User: The target here is a toxin from Pseudomonadota, and the surface to be covered is chemically mixed: a short strand where basic and greasy residues alternate, next to helices that carry acids, bases and hydrophobic side chains close together. A binder has to bury the greasy parts without leaving charges unpaired. The binder is a nanobody, so its three CDR loops do most of the work. Both chains are numbered sequentially.
Target sequence: MARIRLARTAETDLDDIWRYSVSTWGLEQAERYTALIEKAFHRLLDNPYIGRARPDVHKGYRALPVAKHVIFYTVSTDTIDVLGIPHERMDARRHLAGEGPPTEAEGTAAG
Starting nanobody: QVQLVESGGGVVQAGGSLRLSCAASGSTFRILRAAWYRQAPGNVRRLVAAIDPGDGSINYEDSVRGRFTISRDNAENTVSLQMNSLKPEDTAIYYCNVFVWDREEGIISRSWGQGTQVTVSS

Predicted starting complex, target first:
């Protein structure tokens, strides 16, 4: 795979994970925790199909658990689209509602 | 696609030092993982040093441990390789390899530098 593309929800999730981790565990552990997610992106680029198919959430979705979170993504020819990174206890269908392939992610949503 | 600018290569006598640098151009890029590889004539490209994402774990090829130091400057989006006590067997083309996050585009990708020649003479 040549690249990962982050949907808006996924970008927000990464920022939220960082802020929550700092407030809960402090800077050192927050860096360690978010590093697990960055390593998982590396693994996805090497083997996009390591996550389990999750058509129950949405057709074409795959899920890769990382510690307390789950990376939800789709695979195309040379791109992995990461749609969100919800906590494992969240309702993934609701959390990812409105996300589609990033080609439709050029929405009007601000920040 | 990100562009990497490598610098610092050249010709040096054995026992000398060089500092290689690799920078991701543009303020929207962030280096997540950094590594240096080298390729001597007639050989395959081999890992020299790497900084793993997140915790910053560093791995060195045995032949360079204690002589080479890899570092990353997130403020400058730069990865460097300080090479001390250079030997003729260090002669090679050196390549930086990075995972780069383009925060503006929301894209993470793997990029290679074009290579910089290091020649160590007796």
């Amino acid at each position: 795979m040549a690249r990962i593309r982050l949907a808006r929800t996924a970008e927000t999730d990464l920022d939220d994970i960082w802020r929550y981790s700092v407030s809960t565990w402090g800077l050192e552990q927050a860096e360690r925790y978010t590093a697990l997610i960055e390593k998982a992106f590396h693994r996805l680029l090497d083997n996009p199909y390591i996550g389990r198919a999750r058509p129950d959430v949405h057709k074409g979705y795959r899920a890769l658990p990382v510690a307390k979170h789950v990376i939800f993504y789709t695979v195309s020819t040379d791109t992995i689209d990461v749609l969100g990174i919800p906590h494992e206890r969240m309702d993934a269908r609701r959390h990812l509602a409105g996300e589609g392939p990033p080609t439709e992610a050029e929405g009007t949503a601000a920040g | 696609q990100v562009q990497l600018v490598e610098s610092g290569g050249g010709v040096v006598q054995a026992g000398g030092s060089l500092r290689l640098s690799c920078a991701a151009s543009g303020s929207t890029f962030r280096i997540l993982r950094a590594a240096w590889y080298r390729q001597a004539p007639g050989n395959v490209r081999r890992l020299v040093a790497a900084i793993d994402p997140g915790d910053g774990s560093i791995n060195y090829e045995d032949s360079v441990r204690g002589r080479f130091t890899i570092s990353r400057d997130n403020a400058e989006n730069t990865v460097s390789l300080q090479m001390n006590s250079l030997k003729p067997e260090d002669t090679a083309i050196y390549y930086c390899n990075v995972f780069v996050w383009d925060r503006e585009e929301g894209i993470i990708s793997r990029s290679w530098g074009q290579g910089t020649q290091v020649t160590v003479s007796s």
How far can the answers be trusted?

Advisor: Treat them as predictions. Every structure and every binding outcome discussed here is computed from models, and none has been measured. The starting nanobody has no reliably modelled pose on the target, so its own contacts can't be described.

User: Begin in CDR2. Summarise the predicted binding consequence of G54R for the target.

Advisor: Reduced binding is predicted, so the starting sequence stays the best design so far. The substitution swaps the smallest residue for a long, positively charged one. Neither version has a dependable pose, so no contact explains the drop.

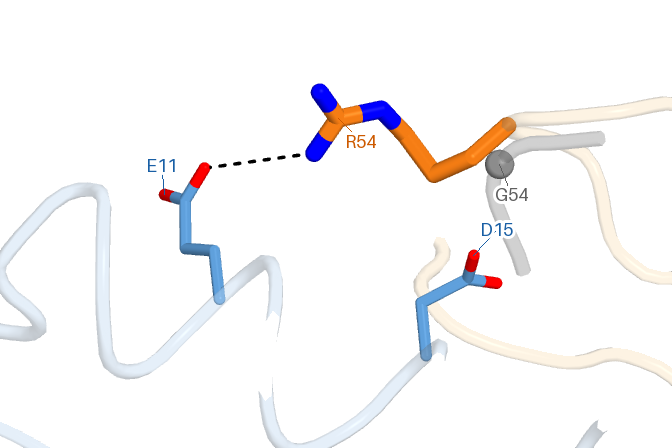
Close-up of the binder's G54R, with the old side chain gray, the new one orange and the target's E11 and D15 blue. Throughout, dashed lines are the polar contacts of just the one model drawn; the text counts only contacts that most of the models share.

User: I'm deciding whether to order a design with two CDR3 substitutions, F99Y and I108M. Is it predicted to bind better or worse than the best design so far?

Advisor: Worse; predicted binding drops, and neither substitution is kept. F99Y adds a hydroxyl to an aromatic ring, while I108M trades a branched side chain for a flexible one. They are made together and the model settles on no pose, so the blame can't be assigned.

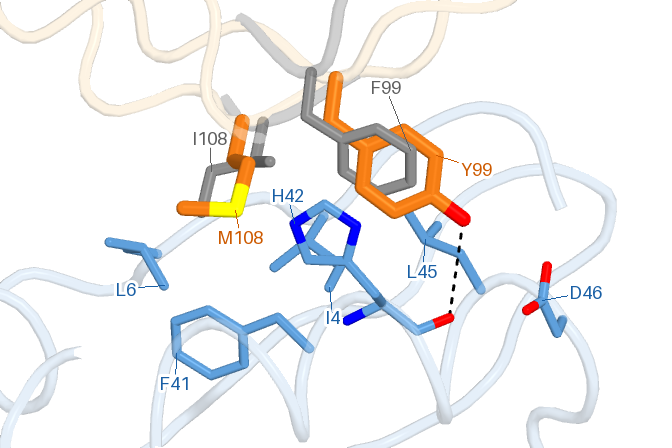
Close-up of the binder's F99Y and I108M, with the target's I4, L6, F41, H42, L45 and D46.

User: Would W101S, also in CDR3, bind the target less well than the best design so far?

Advisor: Yes, less well, by prediction, and W101 stays. Serine is small and polar, so the likely cost is the loss of a large aromatic surface. That rests on general chemistry, because neither version has a trustworthy set of contacts.

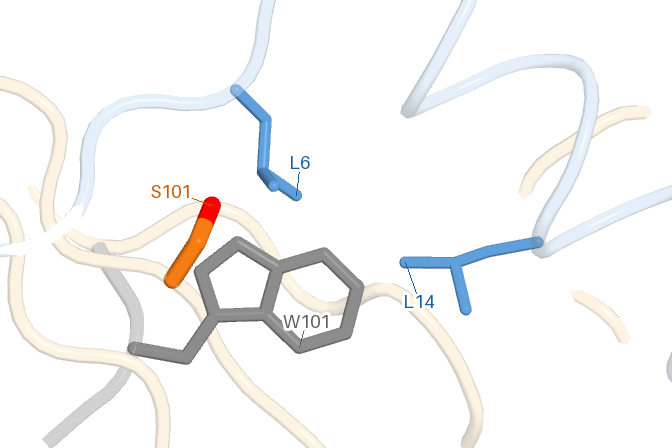
Close-up of the binder's W101S, with the target's L6 and L14.

User: Would you keep or drop a design that combines F99K, G106L and I107V in CDR3?

Advisor: Drop it; predicted binding suffers. F99K replaces an aromatic ring with a charge, G106L adds bulk where there was none, and I107V trims a greasy side chain slightly. The first two are the more drastic changes, but nothing here separates the three, and there is still no clear pose to consult.

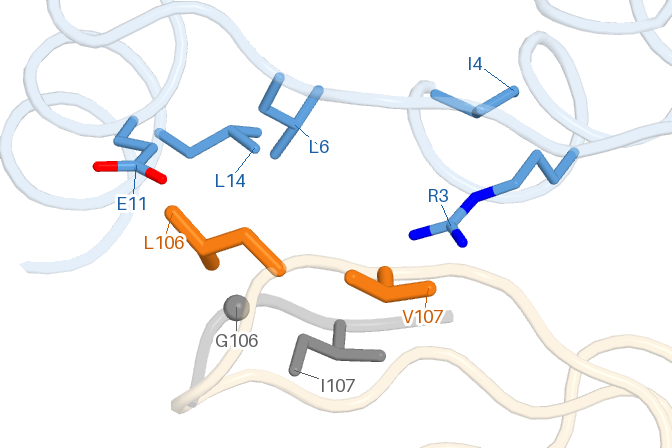
Close-up of the binder's G106L and I107V, with the target's R3, I4, L6, E11 and L14.

User: True or false: P53N with S57D, both in CDR2, strengthens predicted binding to the target.

Advisor: True, predicted binding improves, and both substitutions are carried forward. The model now shows contacts: the binder's N53 hydrogen-bonds to the target's E38, and its D57 forms a salt bridge with the target's K39. A new acid facing a lysine plausibly helps, though the pair is only tested together.

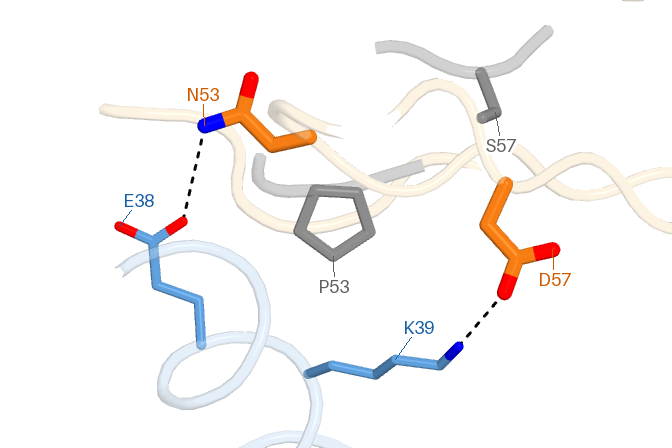
Close-up of the binder's P53N and S57D, with the target's E38 and K39.

User: Give me a call on F99Y by itself, made in the best design so far: keep, cut, or indifferent?

Advisor: Keep; predicted binding improves by a large margin, and Y99 is carried forward. F99 packs against the target's H42 and L45. Y99 holds both, adds packing on D46 and hydrogen-bonds to it. The extra polar contact probably contributes, and it appears to outweigh two losses elsewhere: the binder's D52 leaves K39, and its R103 gives up a salt bridge with D15.

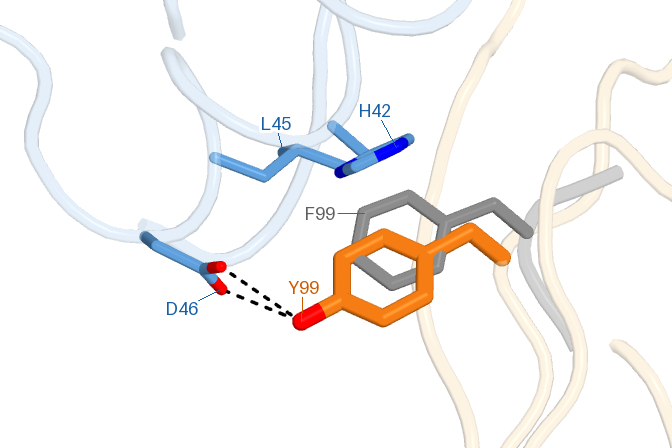
Close-up of the binder's F99Y, with the target's H42, L45 and D46.

User: Back to CDR2. Summarise the predicted consequence of D52W with G54R.

Advisor: Enhanced binding is predicted, and both substitutions are carried forward. D52 makes only slight contact with the target's K39 and H42, whereas W52 packs firmly on both. G54 grazes A35, while R54 packs on E31, T34, A35 and E38 and forms salt bridges with the two acids. The binder's D55 also gains a salt bridge with K39. Contacts from R30 and N53 to E38 disappear, and Y99 exchanges D46 for the backbone of E38. G54R alone is predicted to hurt the starting design, so its value seems to depend on its surroundings.

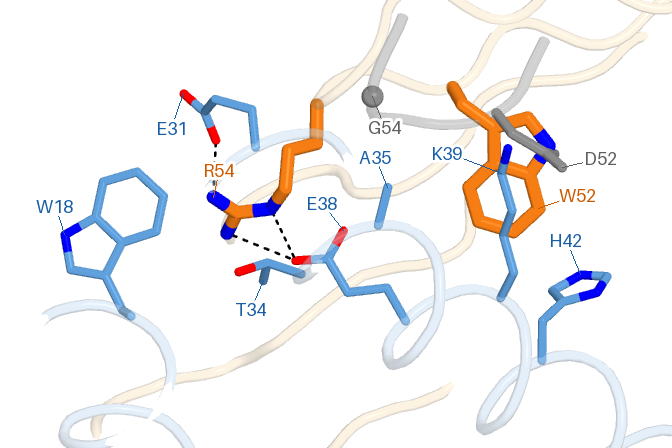
Close-up of the binder's D52W and G54R, with the target's W18, E31, T34, A35, E38, K39 and H42.

User: I'm deciding whether to order L32F, Y99F and I108F together, one in CDR1 and two in CDR3. Better or worse than the best design so far?

Advisor: Worse, and predicted to be far worse, so none is kept. The binder adopts a different pose. L32 packs on the target's E38, but F32 moves to L6, E11 and L14. Y99 loses its hydrogen bonds to the backbone of E38 and H42, and F99 touches only E38. I108 gives up a backbone pairing with I4, although F108 still packs on greasy residues. The added bulk may not fit the earlier pose, but the three changes can't be told apart.

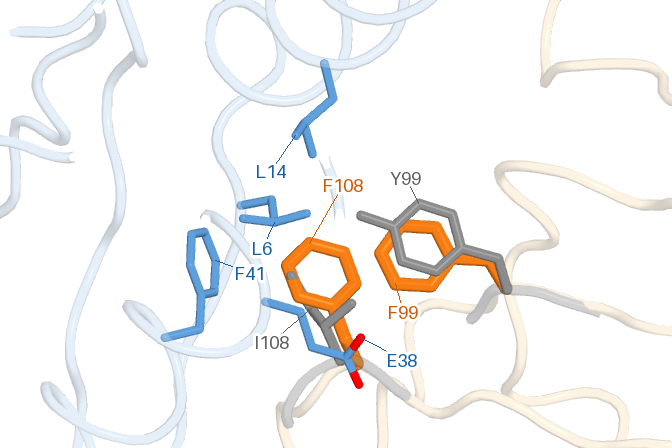
Close-up of the binder's Y99F and I108F, with the target's L6, L14, E38 and F41.

User: Would R54S, Y99F and S109F together bind less well than the best design so far?

Advisor: Yes, much less well, by prediction, and the best design so far is unchanged. R54 loses its salt bridges with the target's E31 and E38, and S54 is left with a hydrogen bond to R19 in an altered pose. F99 packs on E38 and F41 but no longer on H42 or L45. S109 packs on R3, while F109 makes only passing contact with E38 and H42. Losing the arginine's charge is a likely part of the cost, but not a proven one.

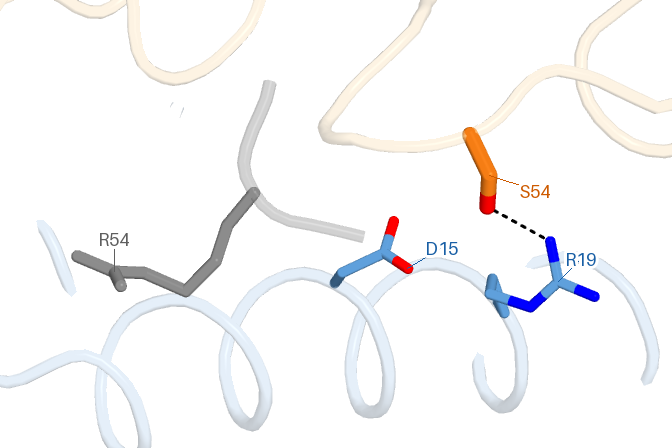
Close-up of the binder's R54S, with the target's D15 and R19.

User: Keep or drop Y99W, S109I and R110Y, all in CDR3?

Advisor: Drop it; predicted binding suffers badly. In the best design so far, Y99 packs on the target's F41, H42 and L45, S109 packs on R3, and R110 packs on L45 and pairs with D46. The variant has no reliable pose to replace these. R110Y removes a positive charge that faces an acid, which may matter, but the larger side chains at 99 and 109 could be just as responsible.

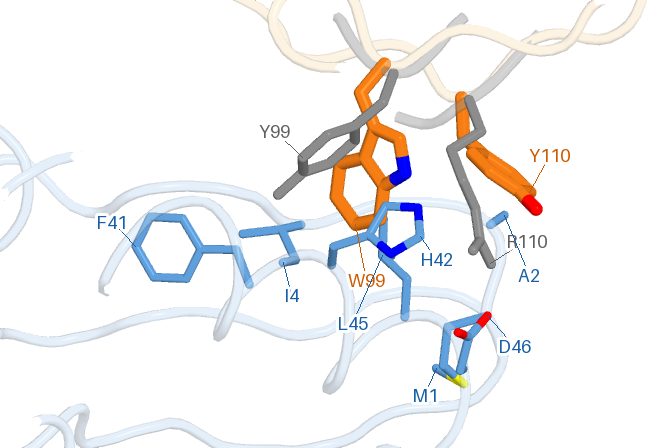
Close-up of the binder's Y99W and R110Y, with the target's M1, A2, I4, F41, H42, L45 and D46.

User: True or false: L32F alone, in CDR1, strengthens predicted binding.

Advisor: False; predicted binding gets far weaker, and L32 stays. L32 packs on the target's E38, and with F32 the model no longer finds a dependable pose. The bulkier ring may crowd a spot that suits leucine, though the contacts don't show this directly.

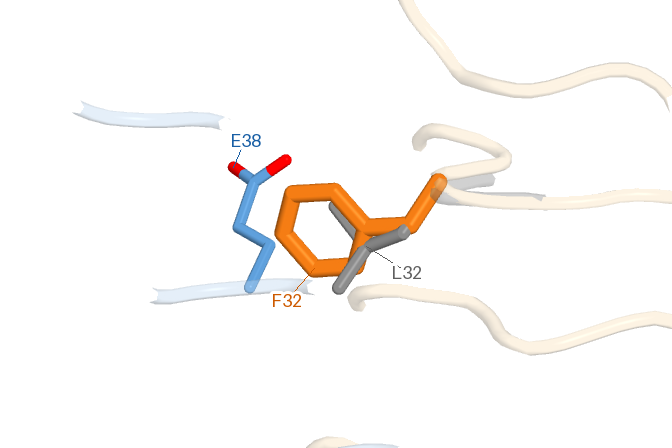
Close-up of the binder's L32F, with the target's E38.

User: Give me a call on L32F paired with Y99F: keep, cut, or indifferent?

Advisor: Indifferent; predicted binding is essentially flat, and the best design so far stands. The pose is a different one, though. F32 packs on the target's L6, E11 and L14, and F99 moves to L14 and T34. The new greasy contacts from F32 may make up for what Y99 loses, so L32F isn't damaging in every setting.

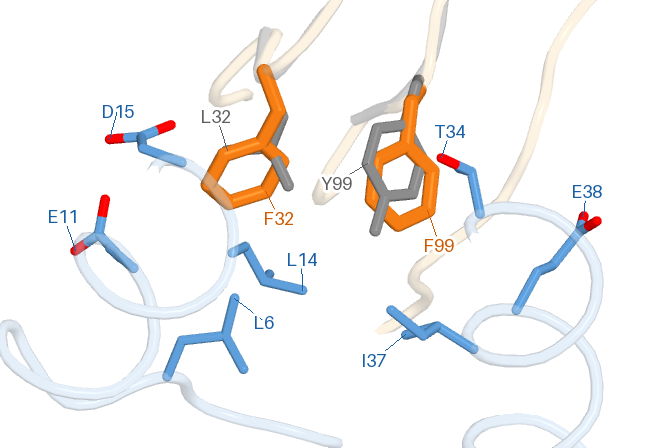
Close-up of the binder's L32F and Y99F, with the target's L6, E11, L14, D15, T34, I37 and E38.

User: Summarise the predicted consequence of I108V in CDR3.

Advisor: Sharply reduced binding is predicted, so I108 stays. It packs on the target's L6 and F41, and its backbone pairs with that of I4. Valine is also greasy but smaller, so it probably fills the space less well. That is a large penalty for a small trim, and with no clear pose for V108 the contacts don't fully account for it.

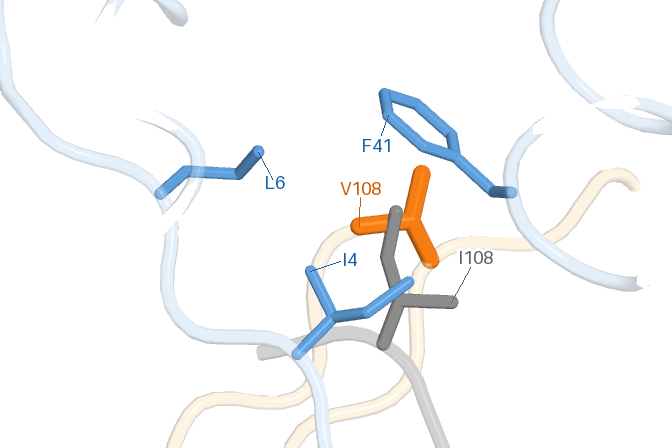
Close-up of the binder's I108V, with the target's I4, L6 and F41.

User: I'm deciding whether to order T28G with L32F, both in CDR1. Better or worse?

Advisor: Worse, by a wide predicted margin, and neither is kept. T28 has no steady contact with the target, while L32 packs on E38. L32F alone is also predicted to be far worse, so it could account for this result by itself. What T28G adds remains unknown.

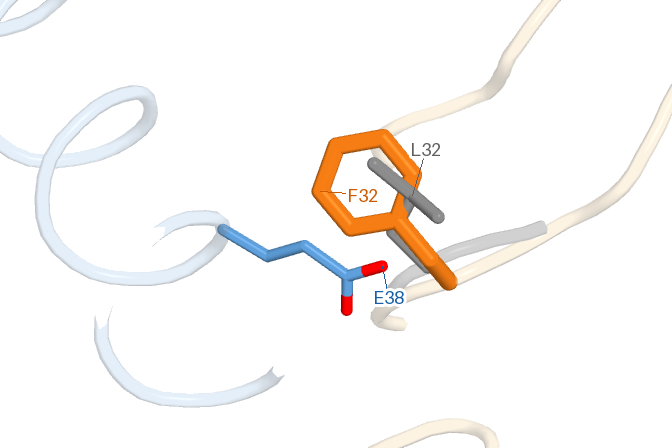
Close-up of the binder's L32F, with the target's E38.

User: Would Y99F alone bind the target less well than the best design so far?

Advisor: Yes, far less well, by prediction, so Y99 stays. Phenylalanine lacks the hydroxyl, and the hydrogen bonds to the backbone of the target's E38 and H42 go with it. The pose shifts, F99 packs on E38 and F41 instead, and the binder's R54 loses its packing on T34, A35 and E38. The missing polar group is the likely trigger in this sequence.

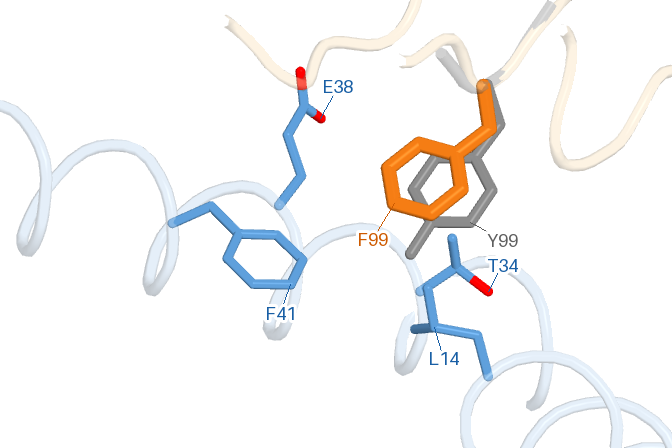
Close-up of the binder's Y99F, with the target's L14, T34, E38 and F41.

User: Keep or drop W101L in CDR3?

Advisor: Drop it; predicted binding falls a long way. W101 packs on the target's L6 and L14. Leucine is greasy too, but smaller and not aromatic, so hydrophobicity alone doesn't seem to be enough. W101S also lowers predicted binding, which fits a need for the large ring.

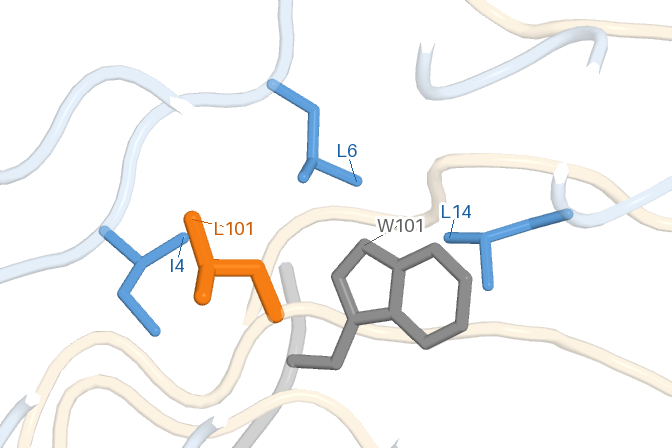
Close-up of the binder's W101L, with the target's I4, L6 and L14.

User: True or false: R54L in CDR2 strengthens predicted binding.

Advisor: False; predicted binding gets much weaker, and R54 stays. The arginine packs on the target's E31, T34, A35 and E38 and bridges both acids. L54 keeps only A35. Leucine can't pair with an acid, which probably explains much of the loss. Two CDR3 contacts also vanish: R103 with D15, and S109 with R3.

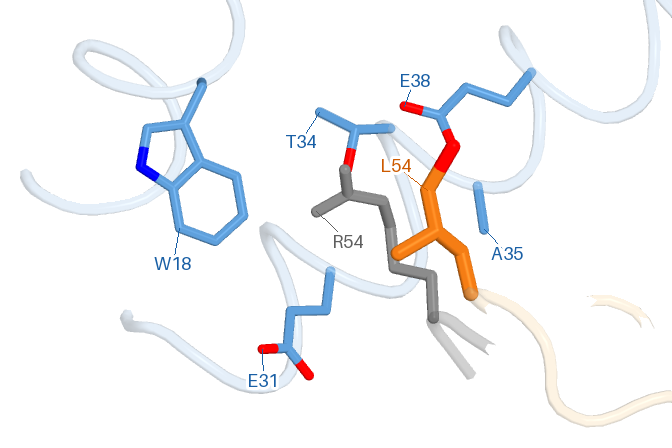
Close-up of the binder's R54L, with the target's W18, E31, T34, A35 and E38.

User: Give me a call on Y99F, E104R and R110E together in CDR3: keep, cut, or indifferent?

Advisor: Keep; predicted binding improves, and all three are carried forward. F99 retains the packing on the target's F41, H42 and L45 but not the tyrosine's hydrogen bonds. E110 gives up the salt bridge with D46, still packs on L45 and hydrogen-bonds to H42. W52 gains packing on E38. Residue 104 has no steady contact before or after. Y99F alone is predicted to be far worse, so one or both of the charge swaps probably matter, but nothing shows which.

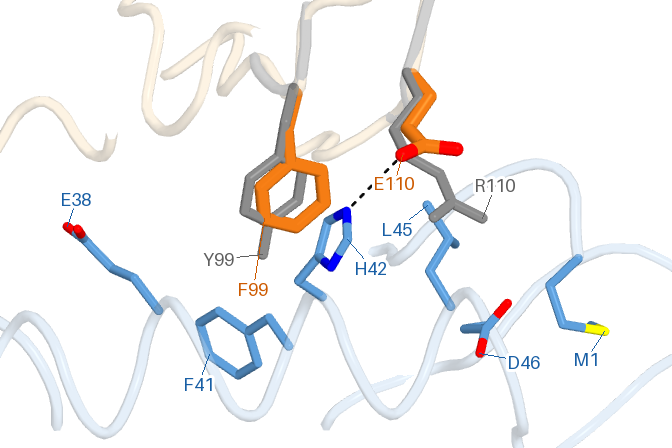
Close-up of the binder's Y99F and R110E, with the target's M1, E38, F41, H42, L45 and D46.

User: Summarise the predicted consequence of F99M.

Advisor: Unaltered binding, more or less, is the prediction, so F99 stays. M99 still packs on the target's H42 and L45 but not on F41. I108 gains packing on I4, and E110 loses L45. Methionine is also large and greasy, which may be why the change is tolerated.

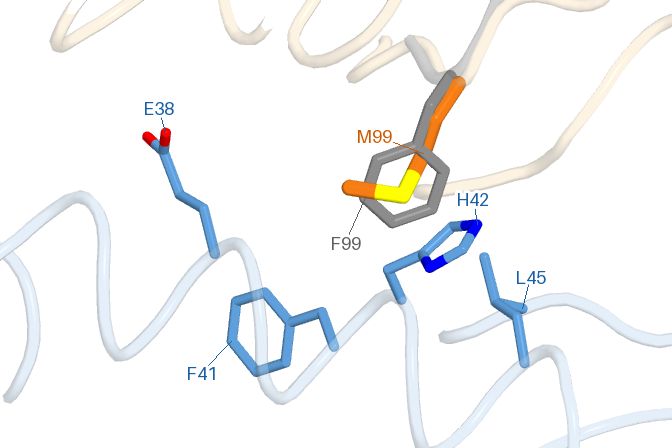
Close-up of the binder's F99M, with the target's E38, F41, H42 and L45.

User: Which sequence comes out best overall?

Advisor: It is the design carrying Y99F, E104R and R110E on top of the earlier CDR2 gains, and it is predicted to bind far better than the start. Its modelled interface is well defined, but whether it really binds is unknown.
Final nanobody: QVQLVESGGGVVQAGGSLRLSCAASGSTFRILRAAWYRQAPGNVRRLVAAIWNRDGDINYEDSVRGRFTISRDNAENTVSLQMNSLKPEDTAIYYCNVFVWDRREGIISESWGQGTQVTVSS

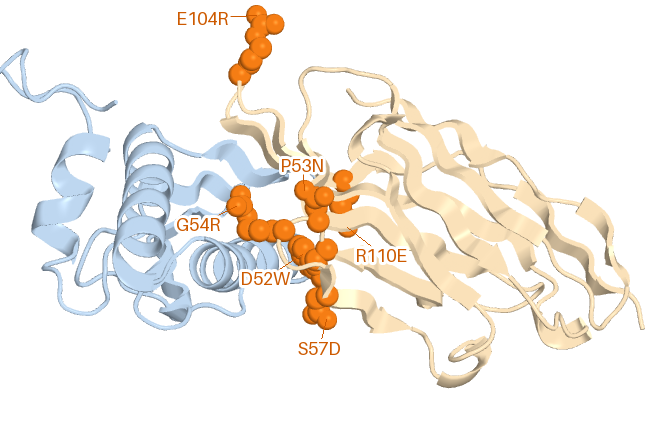
The whole final complex, with the target pale blue, the binder pale orange and the side chains that differ from the start shown as orange spheres.

User: So what does this target want from a binder?

Advisor: The predictions favor CDR2 for the charged helices and CDR3 for the strand and the greasy patch. In CDR2, position 54 wants a long positive side chain to meet the target's E31 and E38, with a tryptophan at 52 over K39 and H42. R54 is only predicted to help in the company of W52 and the earlier changes. Acids at 55 and 57 suit K39.

In CDR3, position 101 wants tryptophan against L6 and L14, since both serine and leucine are predicted to cost binding. Position 108 favors isoleucine, packed on L6 and F41: valine alone does badly, and methionine and phenylalanine appear only in losing combinations. Position 99 wants a large greasy or aromatic side chain near H42 and L45, but whether tyrosine or phenylalanine is better depends on the rest of the loop. At 110, glutamate works in the final setting, although arginine also serves in an earlier one.

In CDR1, leucine at 32 is the safer choice, as phenylalanine is tolerated only alongside Y99F. The predictions advise against removing the charge at 54 or shrinking W101 or I108. Bulk at 109 and 106, and a charge at 99, also look risky, but those are tested only in combination, so that advice is tentative.